The target was a DUF4123 domain-containing protein from Hyphomicrobiales.

Target sequence: MNDTQAAEPIYAVVDTAQNPRLYGLVQSCSQAMCLFFGNVAEPLNRAAPYLVRIDRQEPLYKAWVEEGSDRNWGIFIRSGLPIEQLARRLRHFLQARLPDGMIVQFRFYDPRVFNAFIVTCSADELSAWFSGVAAYIVQRQGEPGYFDYGLHGGGLHDAGRPLQRLPG

Starting nanobody, numbered sequentially along the chain: QVQLQESGGGLVQAGGSLRLSCAASGTTFNILVMGWYRQAPGKEREFVATILSDGIPRYADSVKGRFTISRDNAKNTVYLQMNSLKPEDTAVYYCAVRLRDSYGGLYWGQGTQVTVSS

Here is the predicted structure of the unmutated complex.
Amino acid sequence: MNDTQAAEPIYAVVDTAQNPRLYGLVQSCSQAMCLFFGNVAEPLNRAAPYLVRIDRQEPLYKAWVEEGSDRNWGIFIRSGLPIEQLARRLRHFLQARLPDGMIVQFRFYDPRVFNAFIVTCSADELSAWFSGVAAYIVQRQGEPGYFDYGLHGGGLHDAGRPLQRLPG
Amino acid sequence: QVQLQESGGGLVQAGGSLRLSCAASGTTFNILVMGWYRQAPGKEREFVATILSDGIPRYADSVKGRFTISRDNAKNTVYLQMNSLKPEDTAVYYCAVRLRDSYGGLYWGQGTQVTVSS
Repeated sequence: MNDTQAAEPIYAVVDTAQNPRLYGLVQSCSQAMCLFFGNVAEPLNRAAPYLVRIDRQEPLYKAWVEEGSDRNWGIFIRSGLPIEQLARRLRHFLQARLPDGMIVQFRFYDPRVFNAFIVTCSADELSAWFSGVAAYIVQRQGEPGYFDYGLHGGGLHDAGRPLQRLPG
Repeated sequence: QVQLQESGGGLVQAGGSLRLSCAASGTTFNILVMGWYRQAPGKEREFVATILSDGIPRYADSVKGRFTISRDNAKNTVYLQMNSLKPEDTAVYYCAVRLRDSYGGLYWGQGTQVTVSS
């Protein structure tokens, strides 16, 4: 089993705020959805998170391979859900309530945020995060490969053996 | 606003021990998770250990068996007992907390330097 270890689609949540090229690359993808609710006007649409079904032949994937490593462009997700259903689930995680009651955006698609956050989750929270998701695949800055977070027996399993190449 | 005060860092020889502590103040919300992260120069801040309010701990593989996390819920204080220290443990250690109603954020301390000489 070489590059085809996963039969399920690979998605990315792309943080278009990280690089001015990313919005255009995302717009060239055949399967992409903005994760923000409602109609998103300029310029916010050029800094929004987008869910993309990864296609190795498209310019986004090629750019990621060539220059996206270690740049916090986003996270990858292995899921058998259709893009619309996955987007609906991910949108539930976009908001966080601060102690004073203020609602702010939760930037879970920033690899640095995700890596720090996921290890704090209870069993119930992990059940919600992994509902319909086989894996979250996330890079650590300055390290080779990707961490493949999964759920085993109700507990978080970070495979401990990062992938040696970009997923997809 | 949550304020975090770390203490216990310093210089120690390889094989030695240090105990870090971090007190959280400035909140009426229950602290769901307390934990320690570390950052070496030129690297991403990495998870070291977390402990939930019920006392269930989680450890990074690199520290299992050497580090022990504990918390005192009455004092909102978390501790990290670091034994068998290695030069690779050299980093700024950050205390972090997650509040019950704050799914999206960790609150961070200013950090404390731990230096392990060979």

All structures and effects described here were computed by comparing predicted interfaces, and none was measured.

## Design 1: positions 58 and 98

The binder's Arg58 was changed to Trp and Arg98 to Gln. Arg58, in CDR2, had hydrogen-bonded to the backbone of target Val119. Arg98, in CDR3, had packed on target Phe117, hydrogen-bonded to Thr120 and formed a salt bridge with Glu125. With both substitutions, binding was expected to fall sharply. No reliable pose emerged, plausibly because two polar anchors had gone at once.

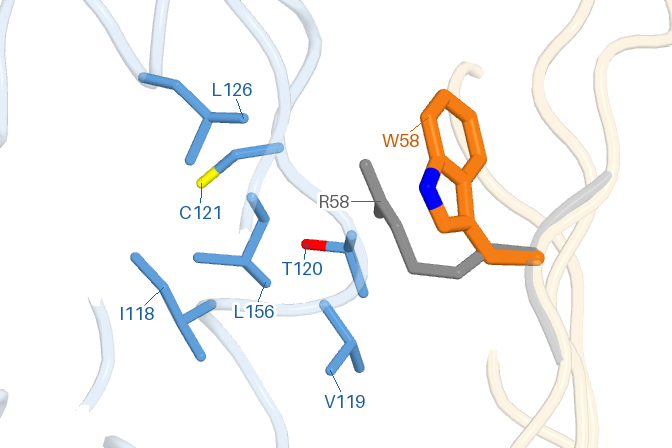
Arg58 to Trp, overlaid on the earlier pose near target Val119, Thr120 and Cys121, with the old side chain gray, the new one orange and target residues blue. In every panel, a dashed line is a polar contact in that particular model; a bond that most other predictions lack is treated as absent in the text.

## Design 2: positions 32 and 107

Leu32 to Thr, in CDR1, was paired with Tyr107 to Asn, in CDR3. The leucine had grazed target Glu125, and the tyrosine had rested on target Pro99. The variant was predicted to be about as tight a partner as before and was not kept. It docked differently, with Thr32 hydrogen-bonded to target Gln27 and Asn107 lacking steady contact, so it revealed little about the original site.

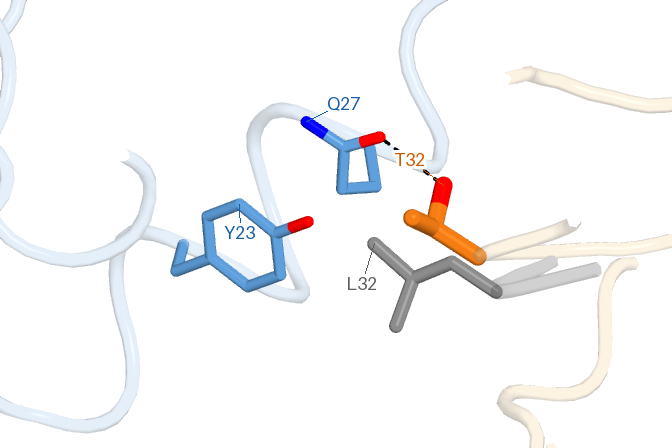
Leu32 to Thr near target Tyr23 and Gln27, with the old binder overlaid on the new pose.

## Design 3: positions 103 and 104

Tyr103 to Met and Gly104 to Phe altered neighbors in CDR3. The tyrosine had packed on target Glu125, while the glycine had brushed target Ala96 and Phe106. Modeling suggested a large loss of affinity. The binder found no dependable placement; a bulky ring in place of glycine may have crowded the loop.

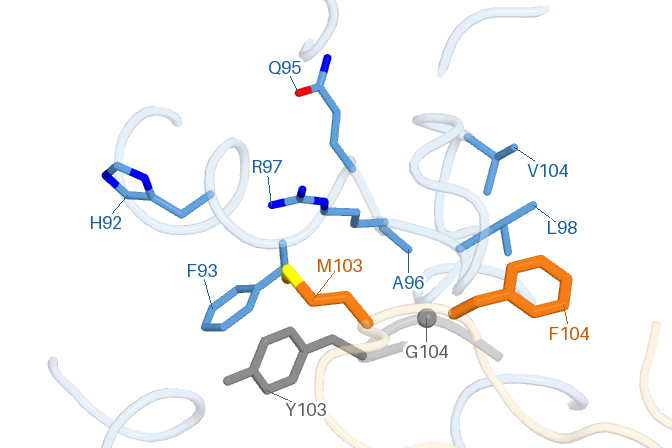
Tyr103 to Met and Gly104 to Phe near target Phe93, Ala96, Arg97 and Leu98.

## Design 4: positions 106 and 107

Leu106 to Lys and Tyr107 to Glu replaced CDR3 residues lying on target Ala116 and Pro99, respectively. The variant was predicted to be far less able to bind. Its pose was uncertain, but charges beside these nonpolar residues would probably shed water without gaining a partner.

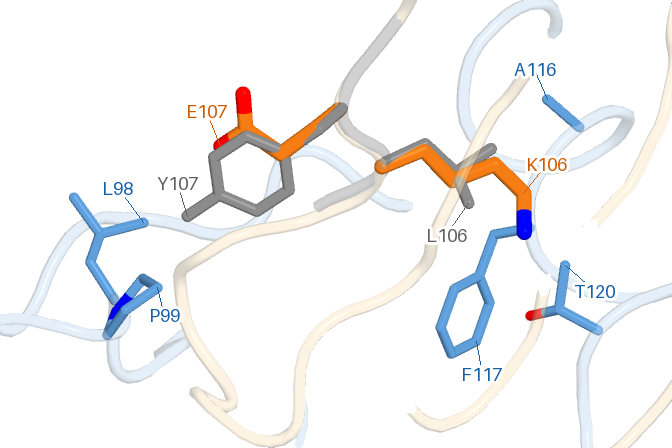
Leu106 to Lys and Tyr107 to Glu, overlaid on the earlier pose near target Pro99 and Ala116.

## Design 5: positions 33 and 98

Val33 to Thr changed a CDR1 residue packed on target Thr120, and Arg98 to Asn changed that threonine's hydrogen-bonding partner. Binding was expected to drop steeply, and no trustworthy complex formed. Short, neutral asparagine presumably could not reproduce the arginine's link to target Glu125.

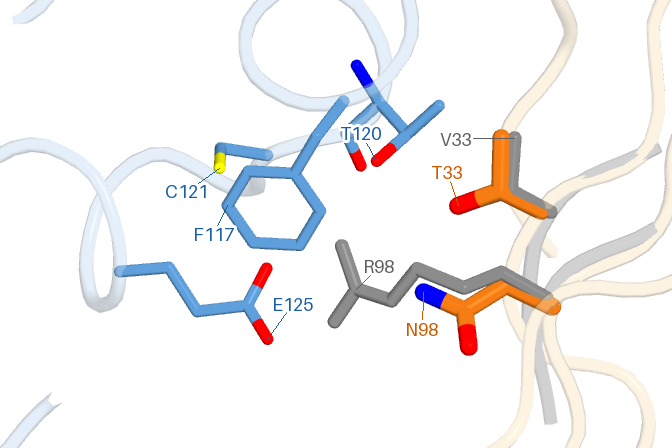
Arg98 to Asn and Val33 to Thr, overlaid on the earlier pose near target Phe117, Thr120 and Glu125.

## Design 6: positions 106 and 107

Leu106 to Arg and Tyr107 to Ile revisited the residues covering target Ala116 and Pro99. The model made this a much looser partner, with no settled pose. Position 107 stayed nonpolar this time, so suspicion fell on the feature shared with design 4, a positive charge at 106.

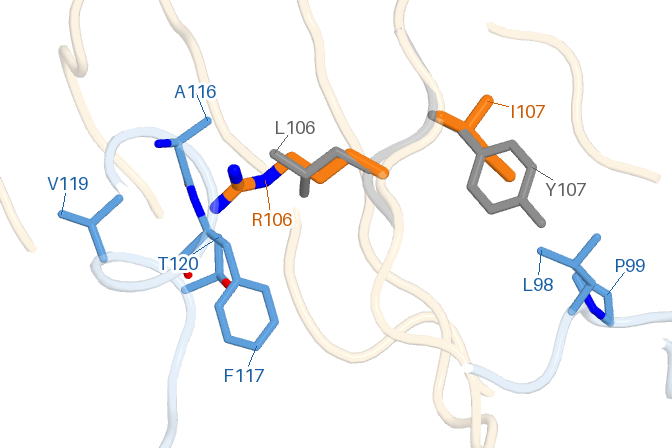
Leu106 to Arg and Tyr107 to Ile, overlaid on the earlier pose near target Pro99, Ala116 and Phe117.

## Design 7: positions 32 and 102

Leu32 to Lys came with Ser102 to Glu, in CDR3. The leucine had only skimmed target Glu125, and the serine target Arg97 and Leu98. Modeling suggested a gain in affinity, and this became the working design.

Lys32 formed a salt bridge with Glu125, which the binder's Tyr103 no longer packed on, and Glu102 lay against Arg97. Each new side chain faced an opposite charge, a likely source of the gain, though their shares could not be separated.

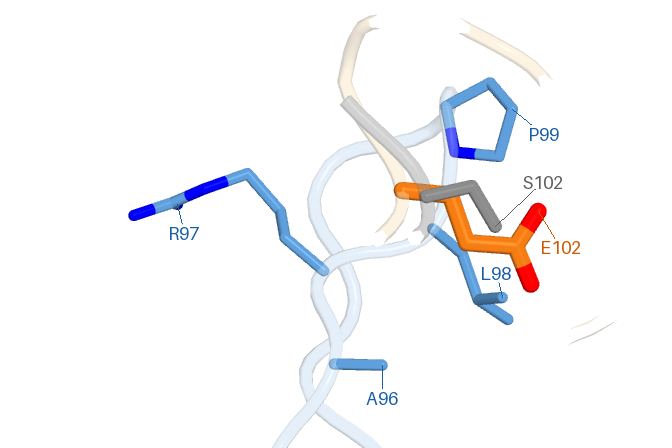
Ser102 to Glu near target Ala96, Arg97, Leu98 and Pro99.

## Design 8: positions 98 and 103

Arg98 to Leu was combined with Tyr103 to Glu. The arginine had still engaged target Phe117, Thr120 and Glu125, while the tyrosine had lightly touched target Ala96, Arg97 and Phe106. The predicted ability to bind fell greatly, and the pose was unresolved. Leucine offered nonpolar surface but none of the arginine's polar bonds, which probably mattered.

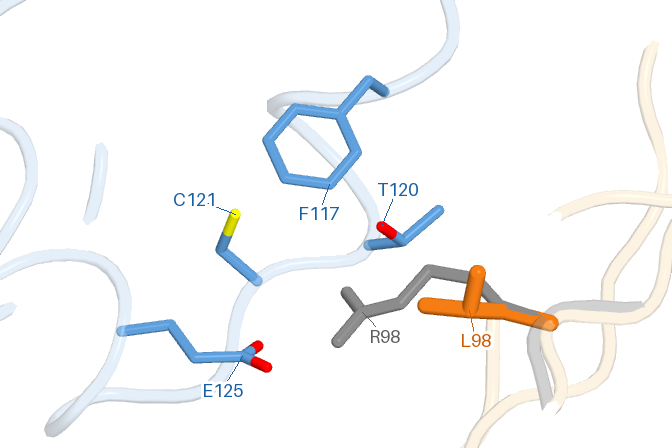
Arg98 to Leu, overlaid on the earlier pose near target Phe117, Thr120 and Glu125.

## Design 9: positions 33 and 104

Val33 to His and Gly104 to Ile enlarged two residues. The valine had sat on target Thr120, and the glycine at the edge of target Phe106 and Phe117. Binding was expected to decrease greatly relative to the working design.

Yet His33 packed on Thr120 and hydrogen-bonded to its backbone, and Ile104 packed on target Ala96, Phe106 and Phe117. Although the binder's Leu52 left target Ser122, the contacts did not explain so large a decline.

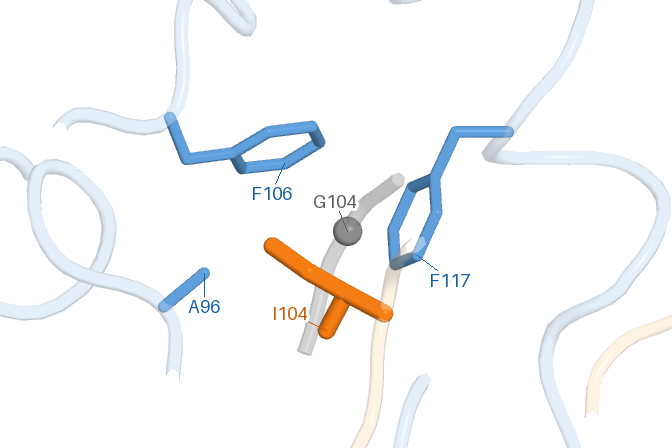
Gly104 to Ile near target Ala96, Phe106 and Phe117.

## Design 10: positions 32 and 103

Lys32 to Tyr replaced a salt-bridge partner of target Glu125, and Tyr103 to Trp a ring loosely touching target Ala96, Arg97 and Phe106. The variant was predicted to hold the target far more loosely. The pose shifted, with Trp103 packed on target Phe93, Phe106 and Phe117 and Tyr32 merely grazing Ser122 and Glu125. Aromatic packing apparently did not repay the lost charge pair and the displacement.

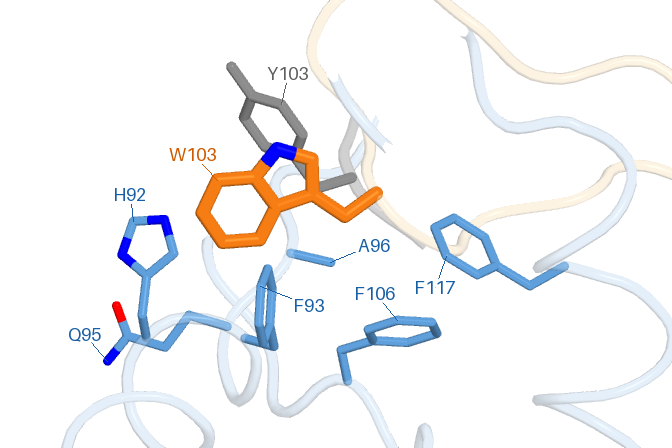
Tyr103 to Trp near target Phe93, Phe106 and Phe117.

## Design 11: positions 98 and 102

Arg98 to Lys was paired with Glu102 to Tyr. The arginine had bonded to target Thr120 and Glu125, and the glutamate had rested on target Arg97. Modeling indicated much lower affinity and no credible pose. Lysine kept the charge but lacked the flat guanidinium group that can bond to several partners, although the change at 102 may also have contributed.

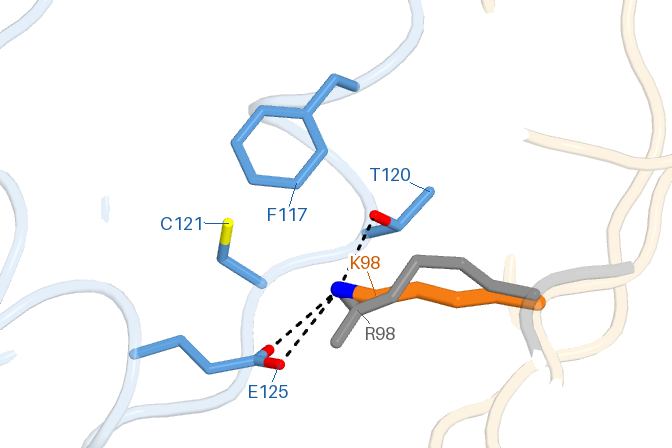
Arg98 to Lys near target Phe117, Thr120 and Glu125.

## Design 12: positions 103 and 107

Tyr103 to Val and Tyr107 to Thr removed two lightly engaged rings, the first near target Ala96, Arg97 and Phe106, the second near Pro99. The variant was predicted to bind about equally well and was set aside. It adopted another pose, with Val103 brushing target Ala32 and Met33 and Thr107 making no lasting contact, so the tyrosines were not shown to be dispensable.

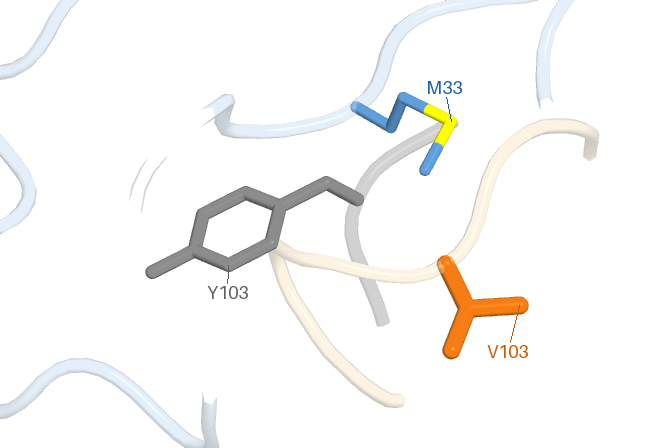
Tyr103 to Val near target Met33, with the old binder overlaid on the new pose.

## Design 13: positions 52 and 98

Leu52 to Pro, in CDR2, accompanied Arg98 to Val. The leucine had packed on target Ser122, and the arginine had spanned target Phe117, Thr120 and Glu125. Expected binding declined severely, with no convincing pose. Valine could supply none of the arginine's polar bonds, and proline may also have distorted CDR2.

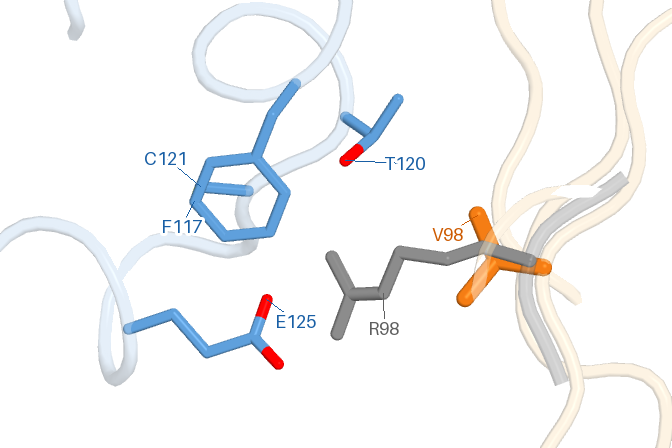
Arg98 to Val, overlaid on the earlier pose near target Phe117, Thr120 and Glu125.

## Design 14: positions 57 and 104

Pro57 to Thr changed a CDR2 residue with no steady target contact, and Gly104 to Pro one that just reached target Phe106 and Phe117. The result was modeled as a tighter partner and became the working design.

Pro104 packed on target Ala96, Phe106 and Phe117, while Thr57 stayed clear. The binder's Glu44 gained contact with target Arg112, and its Phe29 and Leu99 left target Pro99. Isoleucine had reached the same patch in design 9, so proline's compact shape or stiffening of the loop may have mattered, though neither substitution was tested alone.

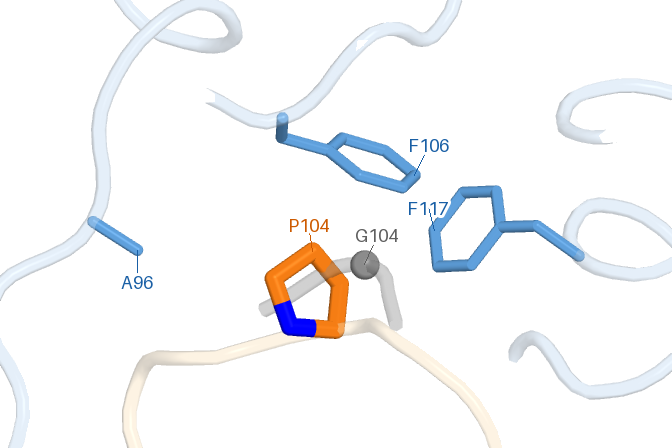
Gly104 to Pro near target Ala96, Phe106 and Phe117.

## Design 15: positions 58 and 104

Arg58 to Tyr was combined with Pro104 to Gln. The arginine had hydrogen-bonded to the backbone of target Val119 and Cys121, and the proline had covered target Ala96, Phe106 and Phe117. Modeling suggested that affinity was roughly retained, and the working design stood.

The binder had relocated, however. Tyr58 lay on target Gly24, Leu25 and Pro59, and Gln104 hydrogen-bonded to target Ala32 and Glu84. The replaced residues may therefore have helped specify the original site.

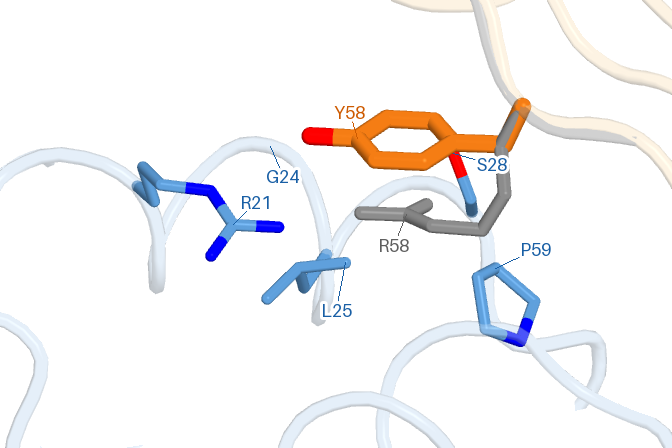
Arg58 to Tyr near target Gly24, Leu25 and Pro59, with the old binder overlaid on the new pose.

## Design 16: positions 52 and 104

Leu52 to Asn and Pro104 to Ile replaced residues packed, respectively, on target Ser122 and on target Ala96, Phe106 and Phe117. The variant was predicted to be much less able to bind.

Asn52 had no stable contact, while Ile104 covered the same patch as proline. The binder's Asp101 came close to target Glu125, and its Tyr103 left target Val104. A less constrained loop and repulsion between the acids may have outweighed renewed packing on target Pro99.

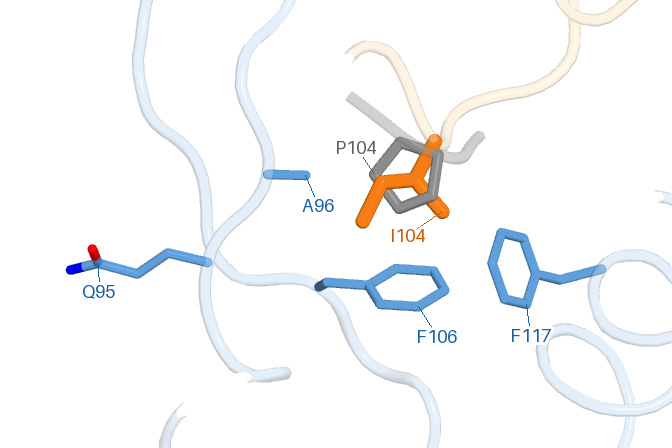
Pro104 to Ile near target Ala96, Phe106 and Phe117.

## Design 17: positions 33 and 56

Val33 to Ser was paired with Ile56 to Thr, in CDR2. The valine had packed on target Thr120, and the isoleucine had made no consistent contact. Binding was expected to increase, and both substitutions entered the working design.

Ser33 only grazed Thr120, Thr56 remained unengaged, and the binder's Leu52 left target Ser122. These contacts did not account for the gain.

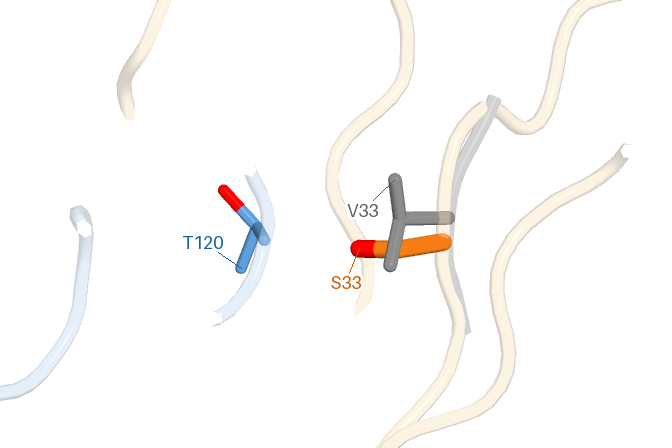
Val33 to Ser beside target Thr120.

## Design 18: positions 98 and 104

Arg98 to Trp and Pro104 to Ile altered two residues packed on target Phe117; the arginine had also bonded to Thr120 and Glu125. The variant was predicted to be a far looser partner and could not be placed reliably. Tryptophan's bulk was probably no substitute for the salt bridge, and Ile104 may have added to the loss.

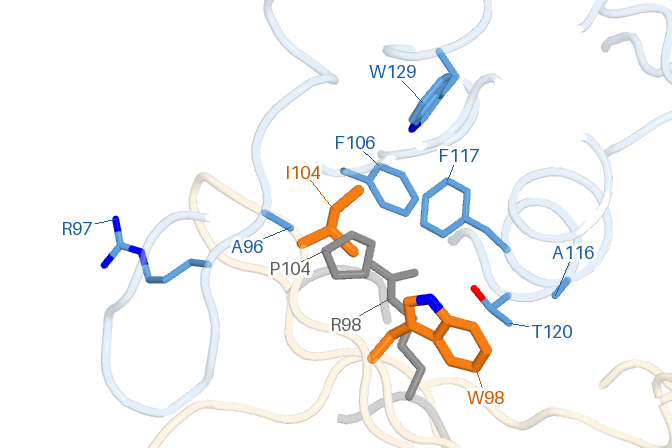
Arg98 to Trp and Pro104 to Ile near target Ala96, Phe106, Phe117 and Thr120.

## The final design

Design 17 was the best overall, with a confidently modeled interface and far better predicted binding than the start. It carried Leu32 to Lys, Val33 to Ser, Ile56 to Thr, Pro57 to Thr, Ser102 to Glu and Gly104 to Pro.

Final sequence: QVQLQESGGGLVQAGGSLRLSCAASGTTFNIKSMGWYRQAPGKEREFVATILSDGTTRYADSVKGRFTISRDNAKNTVYLQMNSLKPEDTAVYYCAVRLRDEYPGLYWGQGTQVTVSS

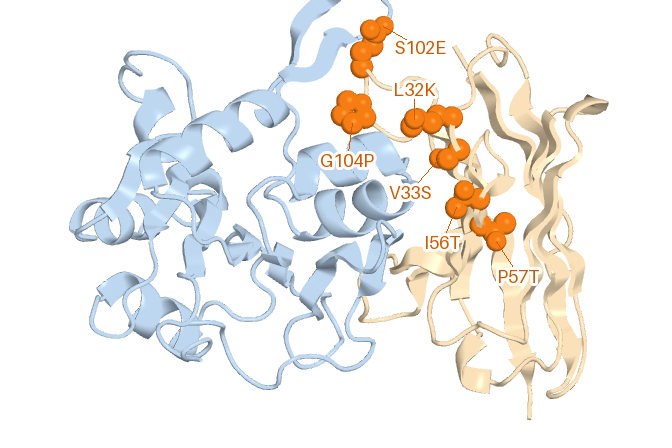
The final complex, with the target pale blue, the binder pale orange and side chains that differ from the start as orange spheres.

## What the target wanted

The predictions favored positive charge facing target Glu125, supplied by the binder's Arg98 and Lys32. Every design that replaced Arg98, even with lysine, lost a dependable pose, although each carried a second substitution. Arg58 offered hydrogen-bond donors to the backbone of target Val119 and Cys121.

Nonpolar side chains suited the rest of the core. Pro104 lay on target Ala96, Phe106 and Phe117, Tyr103 on Ala96 and Leu98, and the binder's Leu106, Trp108, Tyr37 and Phe47 covered target Ala116 and Val119. At the rim, framework Glu44 met target Arg112, Asn115, Arg140 and Gln141. The binder's Glu46 and Asp61 remained near like charges, target Glu143 and Asp158, and relieving these went untested.

The predictions argued against losing Arg98, placing positive charge at 106, or putting isoleucine or phenylalanine at 104. They favored compact proline there, and accommodated small polar residues at 33, 56 and 57.